# Substitutions in a minibinder against ribosomal protein L13

The target is 50S ribosomal protein L13 from the DPANN group.

Target sequence: MIMVIAINGEGLVLGRLASFTAKKISQENVEIIIYNAKKIVVSGQKKDILRRYQQRRKKGDPIRGPFFPRTSVGIVRRAVRGMLGHTSPKGKARFKLLKVYEREDYGDAKDIIKVEVKTAKALEKSKYMTIGKLSQELGY

Starting binder sequence: NEEEEEFEEEILEEIEGNIPDMDPMELFIKIIIIESEIPEENERGQSVIKKLKNRLSELEEEEKEQ

In silico complex, binder last:
């Protein structure tokens, strides 16, 4: 039986959460559910973050749309995937252990353990932008 | 601060080791992550950003040639 851990993404910094998640999966072979993905944050000035993401989006075909994942779930999955080596058979199996949900509800969870990742928590005085707001500004 | 530096090194090592497997969006996301979460004075962080940007440029040039 694979243990399932649920992490509330609200207020957690993307890179730190992704690193924790990738390490946990790799070392313990656990399934991780990250929920409230739209409330995960990217540190930094809002205008600078938006400019950089919009600039990257413009490098794609503007008529056919961006090559960049635009959903909160997609952004978070890509942040974790890039730390798992997903092209190998081992990395592909590890990536399957990750579930990401946009909302607060992740279904009935009889065997799910909720874990708070305090080391990824954004400081109140830090400047940041939520992934949900970022996704909305990119055209969702 | 020793714990913070150790954490930074772990993130950077994980990112650097996975660069060959990343697509252009993963590379971009990692550049953003390092620039926002790793201090600018961290020399390894700047080195990894350079590697990420170089790899992203390589993939973008391949895309144009198609």
């Amino acid at each position: 039986m694979i243990m399932v851990i649920a992490i509330n993404g609200e207020g957690l910094v993307l890179g730190r959460l992704a690193s924790f998640t990738a390490k946990k999966i790799s070392q313990e072979n656990v399934e991780i559910i990250i929920y409230n993905a739209k409330k995960i944050v990217v540190s930094g000035q809002k205008k600078d973050i938006l400019r950089r993401y919009q600039q990257r989006r413009k490098k794609g075909d503007p008529i056919r749309g961006p090559f960049f994942p635009r959903t909160s779930v997609g952004i978070v999955r890509r942040a974790v995937r890039g730390m798992l080596g997903h092209t190998s058979p081992k990395g592909k199996a590890r990536f399957k252990l990750l579930k990401v949900y946009e909302r607060e509800d992740y279904g009935d969870a009889k065997d799910i353990i909720k874990v708070e990742v305090k080391t990824a928590k954004a400081l109140e005085k830090s400047k940041y932008m939520t992934i949900g707001k970022l996704s909305q500004e990119l055209g969702y | 601060n020793e714990e913070e530096e150790e954490f930074e090194e772990e993130i950077l090592e994980e990112i650097e080791g996975n660069i060959p497997d990343m697509d252009p969006m993963e590379l971009f996301i990692k550049i953003i992550i390092i620039e926002s979460e790793i201090p600018e004075e961290n020399e390894r962080g700047q080195s990894v950003i350079k590697k990420l940007k170089n790899r992203l440029s390589e993939l973008e040039e391949e895309e144009k040639e198609q």

All structures and outcomes here are computational predictions rather than laboratory measurements.

## E10F, D23N and I33V

The first variant combines E10F, D23N and I33V, and its predicted hold on the target is looser. In the starting binder, E10 forms a salt bridge with target K23, D23 pairs with target R78 and R81, and I33 rests against target L14 and G15. Removing these charges and shortening a hydrophobic side chain could each be costly, but the variant cannot be placed reliably on the target, and the effects cannot be separated. The starting design remains the template, the best design so far.

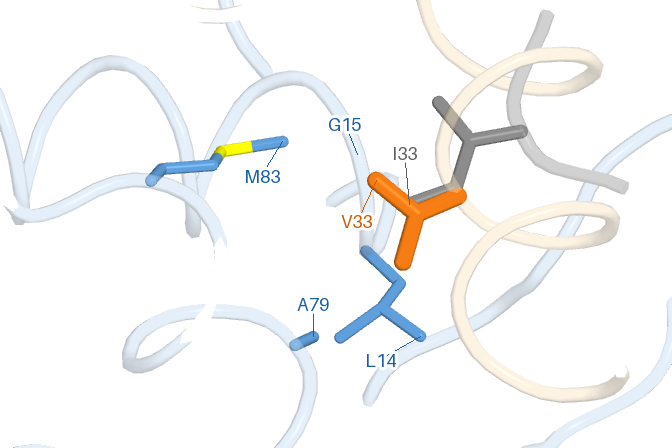
Binder substitution I33V near target L14, G15, A79 and M83, with the old side chain gray, the new one orange and target residues blue. These views use one predicted model apiece and draw its polar contacts as dashes; the description keeps to bonds found in a majority of the models.

## S36N

S36N in the binder is expected to leave affinity essentially intact. Serine, in helix 2, lies against target S43, and asparagine keeps this contact while adding hydrogen bonding to that residue's backbone. Such bonding may merely replace interactions with water. The template keeps S36.

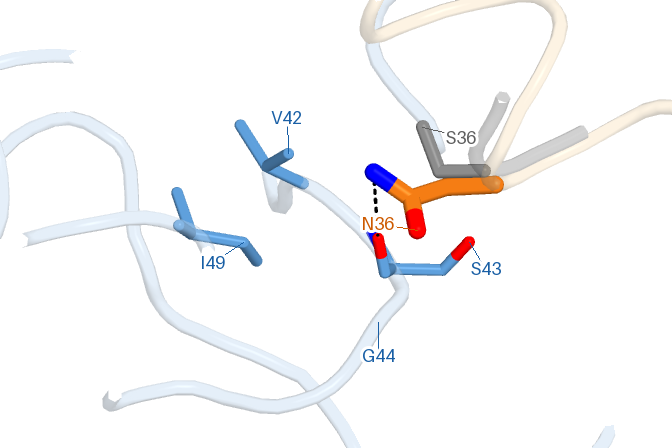
Binder substitution S36N beside target V42, S43, G44 and I49.

## L56N

The L56N substitution is predicted to be neutral with respect to affinity. The helix 3 leucine only grazes target R56, whereas asparagine forms a hydrogen bond with target Y53. Neither interaction appears decisive at this peripheral position, and leucine stays.

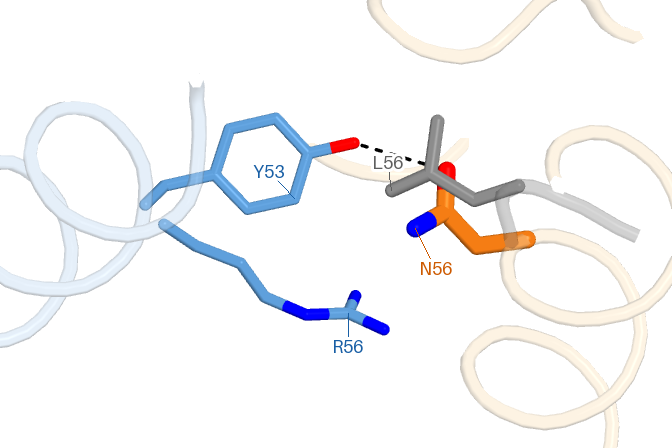
Binder substitution L56N with target Y53 and R56.

## E14L

Per the model, E14L probably boosts affinity by a large margin. The helix 1 glutamate hydrogen-bonds to target S19; leucine instead fits against both S19 and M83, and binder I11 gains contact with target G15. A nonpolar side chain likely suits the neighboring methionine and avoids the cost of partly burying a charge. This variant becomes the template.

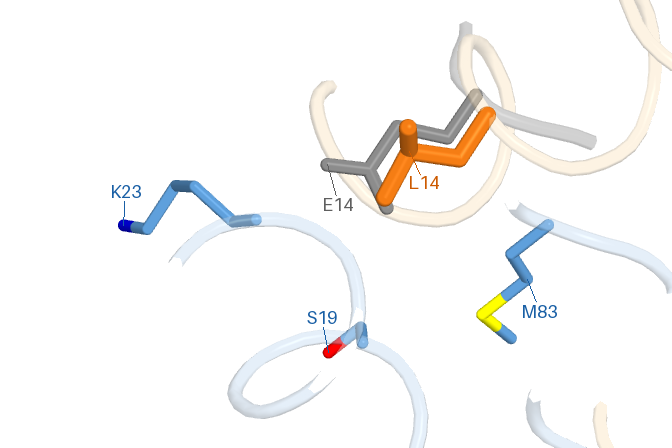
Binder substitution E14L near target S19, K23 and M83.

## F7I, K30M and I32L

Set against the new template, the variant carrying F7I, K30M and I32L shows superior predicted binding. Isoleucine at binder position 7 preserves the phenylalanine's contact with target R16 and also reaches T119. At position 30, methionine gives up the lysine's hydrogen bonds to the backbone of target R78 and A79, and its contact with G82, but remains against A79 and M83. Leucine at position 32 leaves target I49 and merely brushes V42 and L134.

Elsewhere, binder I11 shifts from target G15, S19 and M83 to R16, and binder P24 meets target P66. An uncharged residue beside M83 is a plausible source of the gain, although no substitution is tested alone. All three enter the template.

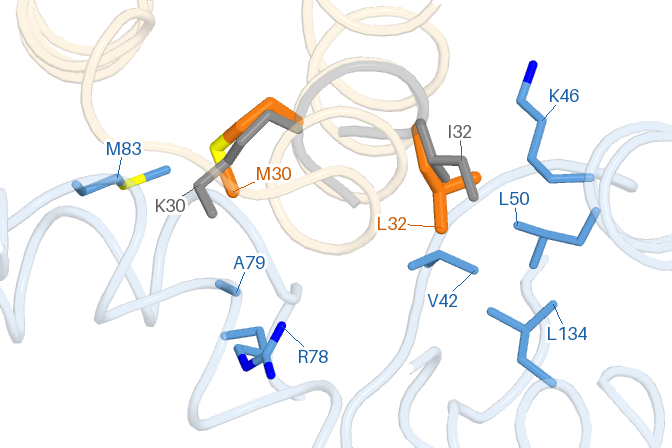
Binder substitutions K30M and I32L among target V42, K46, L50, R78, A79, M83 and L134.

## L14M

With L14M, the binder's modelled hold is neither tighter nor looser. Methionine covers target S19 and M83 as leucine does and extends to K23, while binder N18 loses its hydrogen bond to the target G85 backbone. The site seems to accept either hydrophobic shape, and leucine is retained.

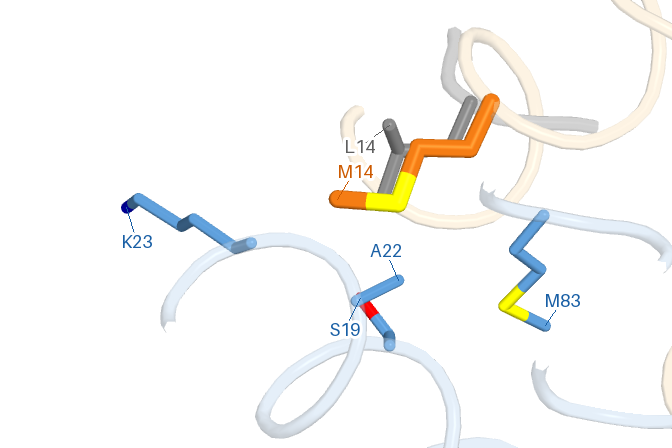
Binder substitution L14M near target S19, A22, K23 and M83.

## D21Q

D21Q is expected to leave affinity much as it is. At the end of helix 1, aspartate lies along target G85 and T87 and hydrogen-bonds to T87. Glutamine preserves these interactions and adds a bond to the T87 backbone, while binder P24 parts from target P66. The negative charge appears unnecessary, but the template is unchanged.

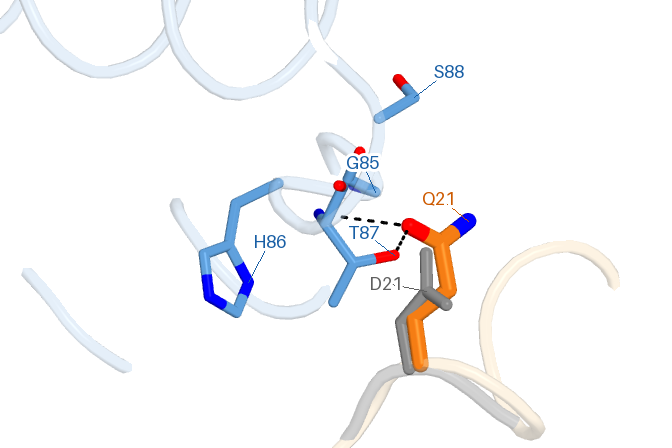
Binder substitution D21Q beside target G85, H86, T87 and S88.

## E4Q, N18D and S36Y

Together, E4Q, N18D and S36Y reduce predicted affinity. Glutamine at position 4 loses the salt bridge with target R16. At position 18, asparagine donates hydrogen bonds to the backbone of target M83 and G85, whereas aspartate bonds to the H86 backbone and T87. Tyrosine at position 36 replaces a backbone hydrogen bond to target S43 with bulkier contact across S43, G44 and I49.

The whole binder shifts, separating its I7 from target R16 and its E10 from target K23, with which binder E8 now pairs. Lost charge, altered hydrogen bonding and added bulk could all contribute, and none of the substitutions is kept.

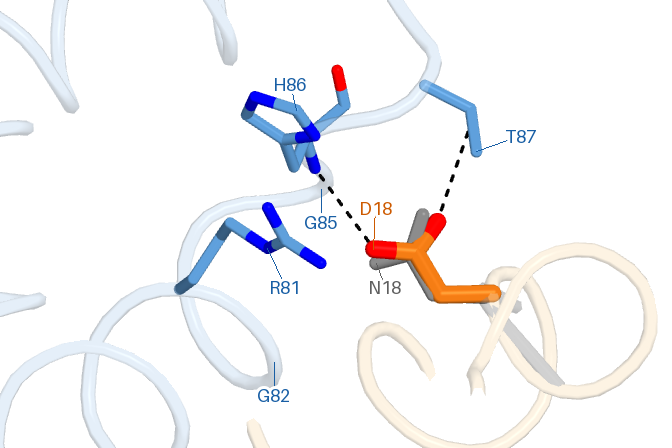
Binder substitution N18D, with the old binder overlaid on the new pose, near target R81, G82, G85, H86 and T87.

## I7Q, E10Y and E37Q

The combination of I7Q, E10Y and E37Q probably lowers affinity, according to the model. Glutamine at position 7 trades nonpolar contact with target R16 and T119 for a hydrogen bond to R16. Tyrosine at position 10 still touches target K23 but cannot form the salt bridge. Glutamine at position 37 keeps the glutamate's bond to the target G15 backbone but loses the one to R16. Removing negative charge near this basic surface may matter, though the cause is not isolated. The template stands.

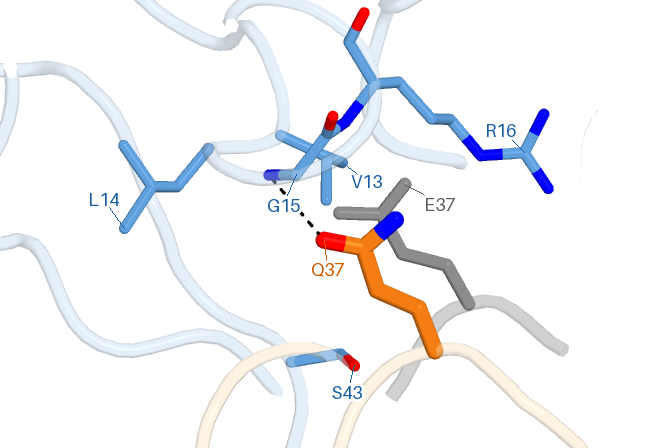
Binder substitution E37Q with target V13, L14, G15, R16 and S43.

## D21S

The computed binding of the D21S variant is indistinguishable from the template's. Serine stays against target G85 and T87 without the aspartate's hydrogen bond to T87, suggesting that this bond contributes little. Aspartate remains in place.

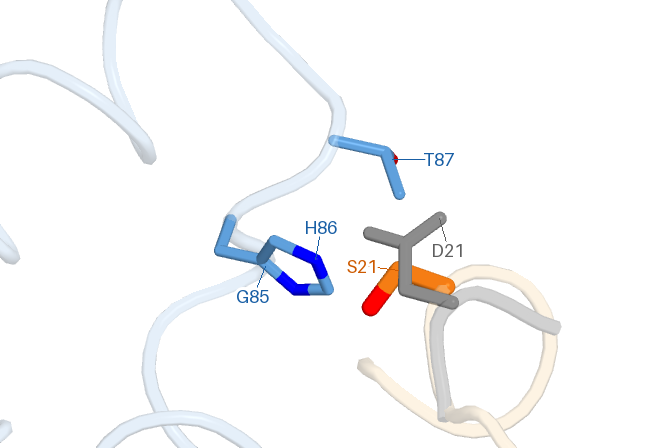
Binder substitution D21S beside target G85, H86 and T87.

## I7M

Changing binder I7 to methionine makes the predicted hold neither tighter nor looser. Both side chains lie against target R16 and T119, so a flexible hydrophobic residue seems to serve as well as a branched one along the arginine's aliphatic stem. Isoleucine is kept.

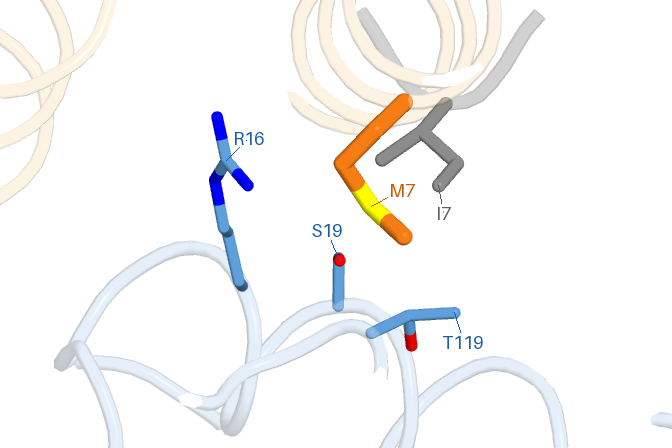
Binder substitution I7M near target R16, S19 and T119.

## E37V

E37V in the binder is expected to lower affinity. The helix 2 glutamate nestles against target V13 and G15 and hydrogen-bonds to the backbone of G15 and R16. Valine makes only faint contact with V13 and R16, and binder I7 also loses touch with target R16.

A carboxylate is well suited to the exposed backbone amides at the start of a helix, which is where these target residues sit. Valine cannot accept their hydrogen bonds, which likely explains the loss and agrees with the weakened bonding seen for E37Q. The template keeps glutamate.

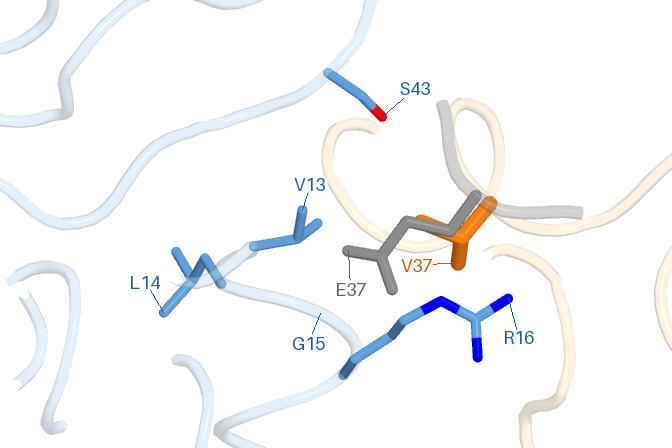
Binder substitution E37V with target V13, L14, G15, R16 and S43.

## D21G

The D21G substitution is neutral for predicted affinity. Glycine gives up the aspartate's hydrogen bond and close contacts, only skimming target H86 and T87. With glutamine and serine also tolerated, this side chain appears dispensable. The template is unchanged.

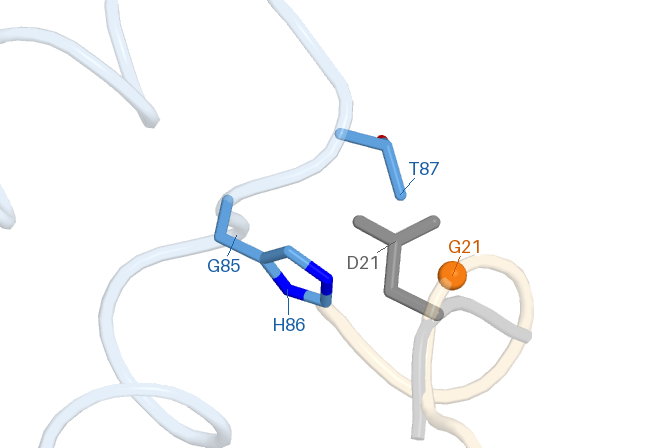
Binder substitution D21G beside target G85, H86 and T87.

## N18G

Per the model, N18G probably does not alter affinity. The helix 1 asparagine touches target M83 and bonds to the backbone of M83 and G85, whereas glycine scarcely reaches G82. The contacts do not explain this tolerance, but it suggests that lost asparagine bonds alone do not account for the earlier result involving N18D. Asparagine stays.

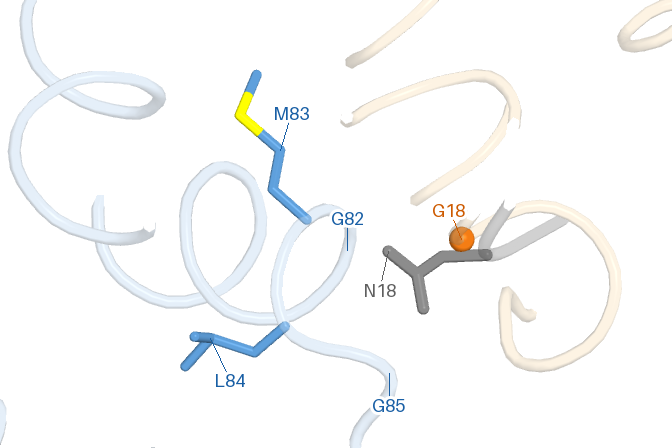
Binder substitution N18G near target G82, M83, L84 and G85.

## L32P

Compared with the template, the L32P variant has far inferior predicted binding. Leucine makes only slight contact with target V42 and L134, while proline meets Y53 in a shifted pose. Binder I7 and I11 both leave target R16, and binder L14 leaves target S19.

Proline lacks the amide hydrogen needed within a helix, so it probably distorts helix 2 and misaligns the wider interface. Even a lightly contacting position can therefore matter through its backbone. The substitution is discarded.

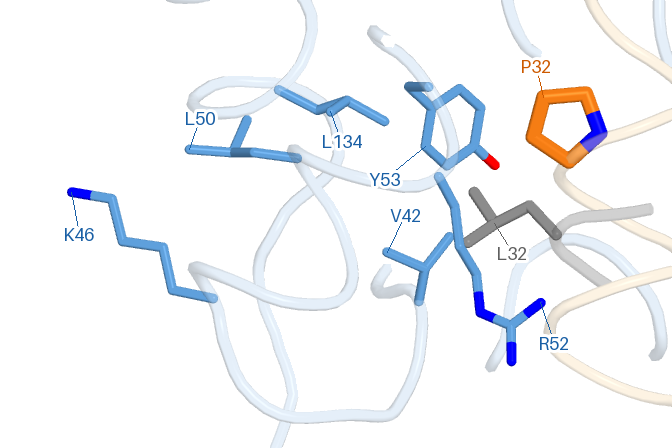
Binder substitution L32P among target V42, K46, L50, R52, Y53 and L134.

## I11H

The change I11H loosens the binder's predicted hold. The helix 1 isoleucine lies against target R16, whereas histidine settles by G15 and S19. Binder I7 also loses contact with R16, and binder E10 no longer rests against target K23. The more polar, flat ring may fit poorly here and disturb its neighbors along the helix. Isoleucine is retained.

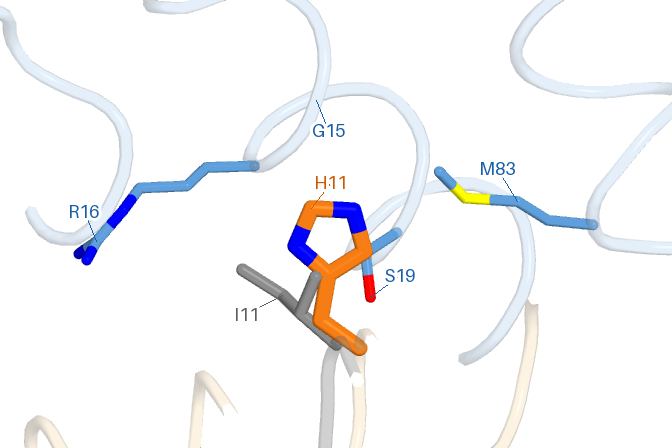
Binder substitution I11H near target G15, R16, S19 and M83.

## P24I

P24I is expected to raise affinity for the target. At the start of helix 2, proline touches target P66, while isoleucine spans both P66 and R56. Additional contacts appear along the helix, with binder M25 reaching target P66, binder I31 reaching target I49, and binder L32 reaching target K47. The larger hydrophobic side chain probably fills space at this edge and helps the helix seat more closely. This variant becomes the template.

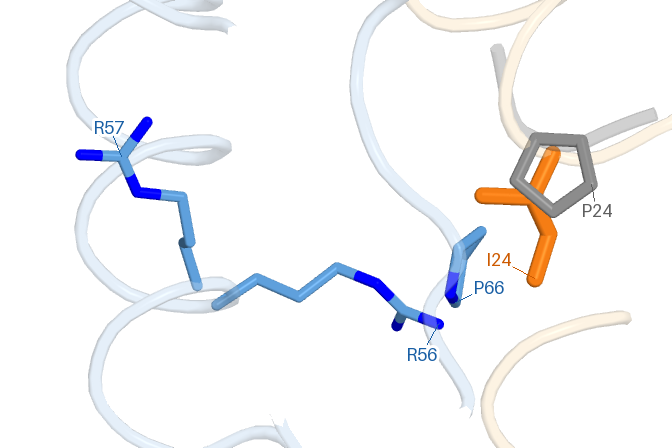
Binder substitution P24I with target R56, R57 and P66.

## E4D, I7Y and E60D

The substitutions E4D, I7Y and E60D jointly reduce modelled affinity. Aspartate at position 4 maintains the salt bridge with target R16. Tyrosine at position 7 exchanges contact with target T119 for G15 and bonds to the R16 backbone, while binder I11 moves off R16. In helix 3, the shorter aspartate at position 60 loses the glutamate's salt bridges with target R52 and R56. Either that lost reach or the bulky ring could be responsible, and the variant is not carried forward.

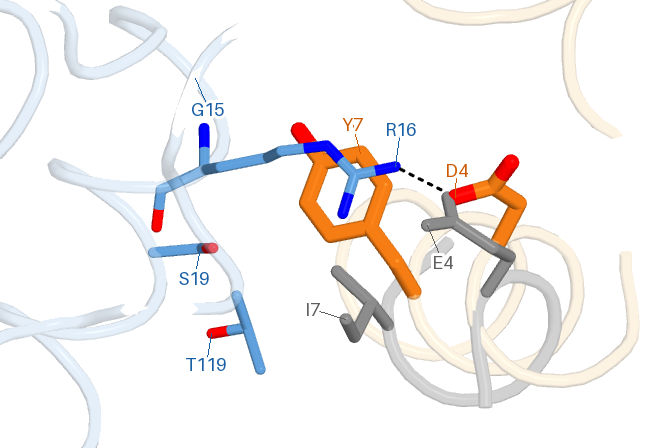
Binder substitutions I7Y and E4D near target G15, R16, S19 and T119.

## The resulting design

The best design overall carries F7I, E14L, P24I, K30M and I32L. Its predicted binding is far stronger than that of the starting binder, and its interface is modelled with confidence.

Final binder sequence: NEEEEEIEEEILELIEGNIPDMDIMELFIMILIIESEIPEENERGQSVIKKLKNRLSELEEEEKEQ

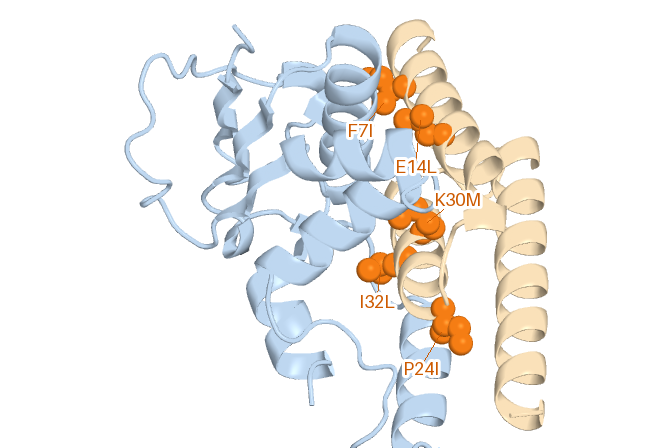
The whole final complex, with the target pale blue, the binder pale orange and side chains that differ from the start shown as orange spheres.

## What this target wants from a binder

The predictions favor hydrophobic side chains at the center of the interface. The clearest cases are leucine or methionine at binder position 14, against target S19 and M83, and isoleucine at position 24, against target R56 and P66. Isoleucine at position 11 and isoleucine or methionine at position 7 suit the surface around target R16. Binder M30 and L32 are supported only as part of a combination. Binder M25, F28 and I29 cover the target's Y53, F68 and P69 region, although their importance is untested.

Around this center, the predictions favor acidic residues, especially binder E37 at the backbone of target G15 and R16. Modelled salt bridges link binder E4 to target R16, binder E10 to target K23, binder D23 and E26 to target R78 and R81, and binder E60 to target R52 and R56, but none is tested in isolation.

Binder positions 18, 21, 36 and 56 tolerate the single substitutions tried, and extra hydrogen bonds there bring no predicted gain. The predictions argue against glutamate at position 14, histidine at position 11, valine at position 37 and, most strongly, proline at position 32 in the middle of helix 2.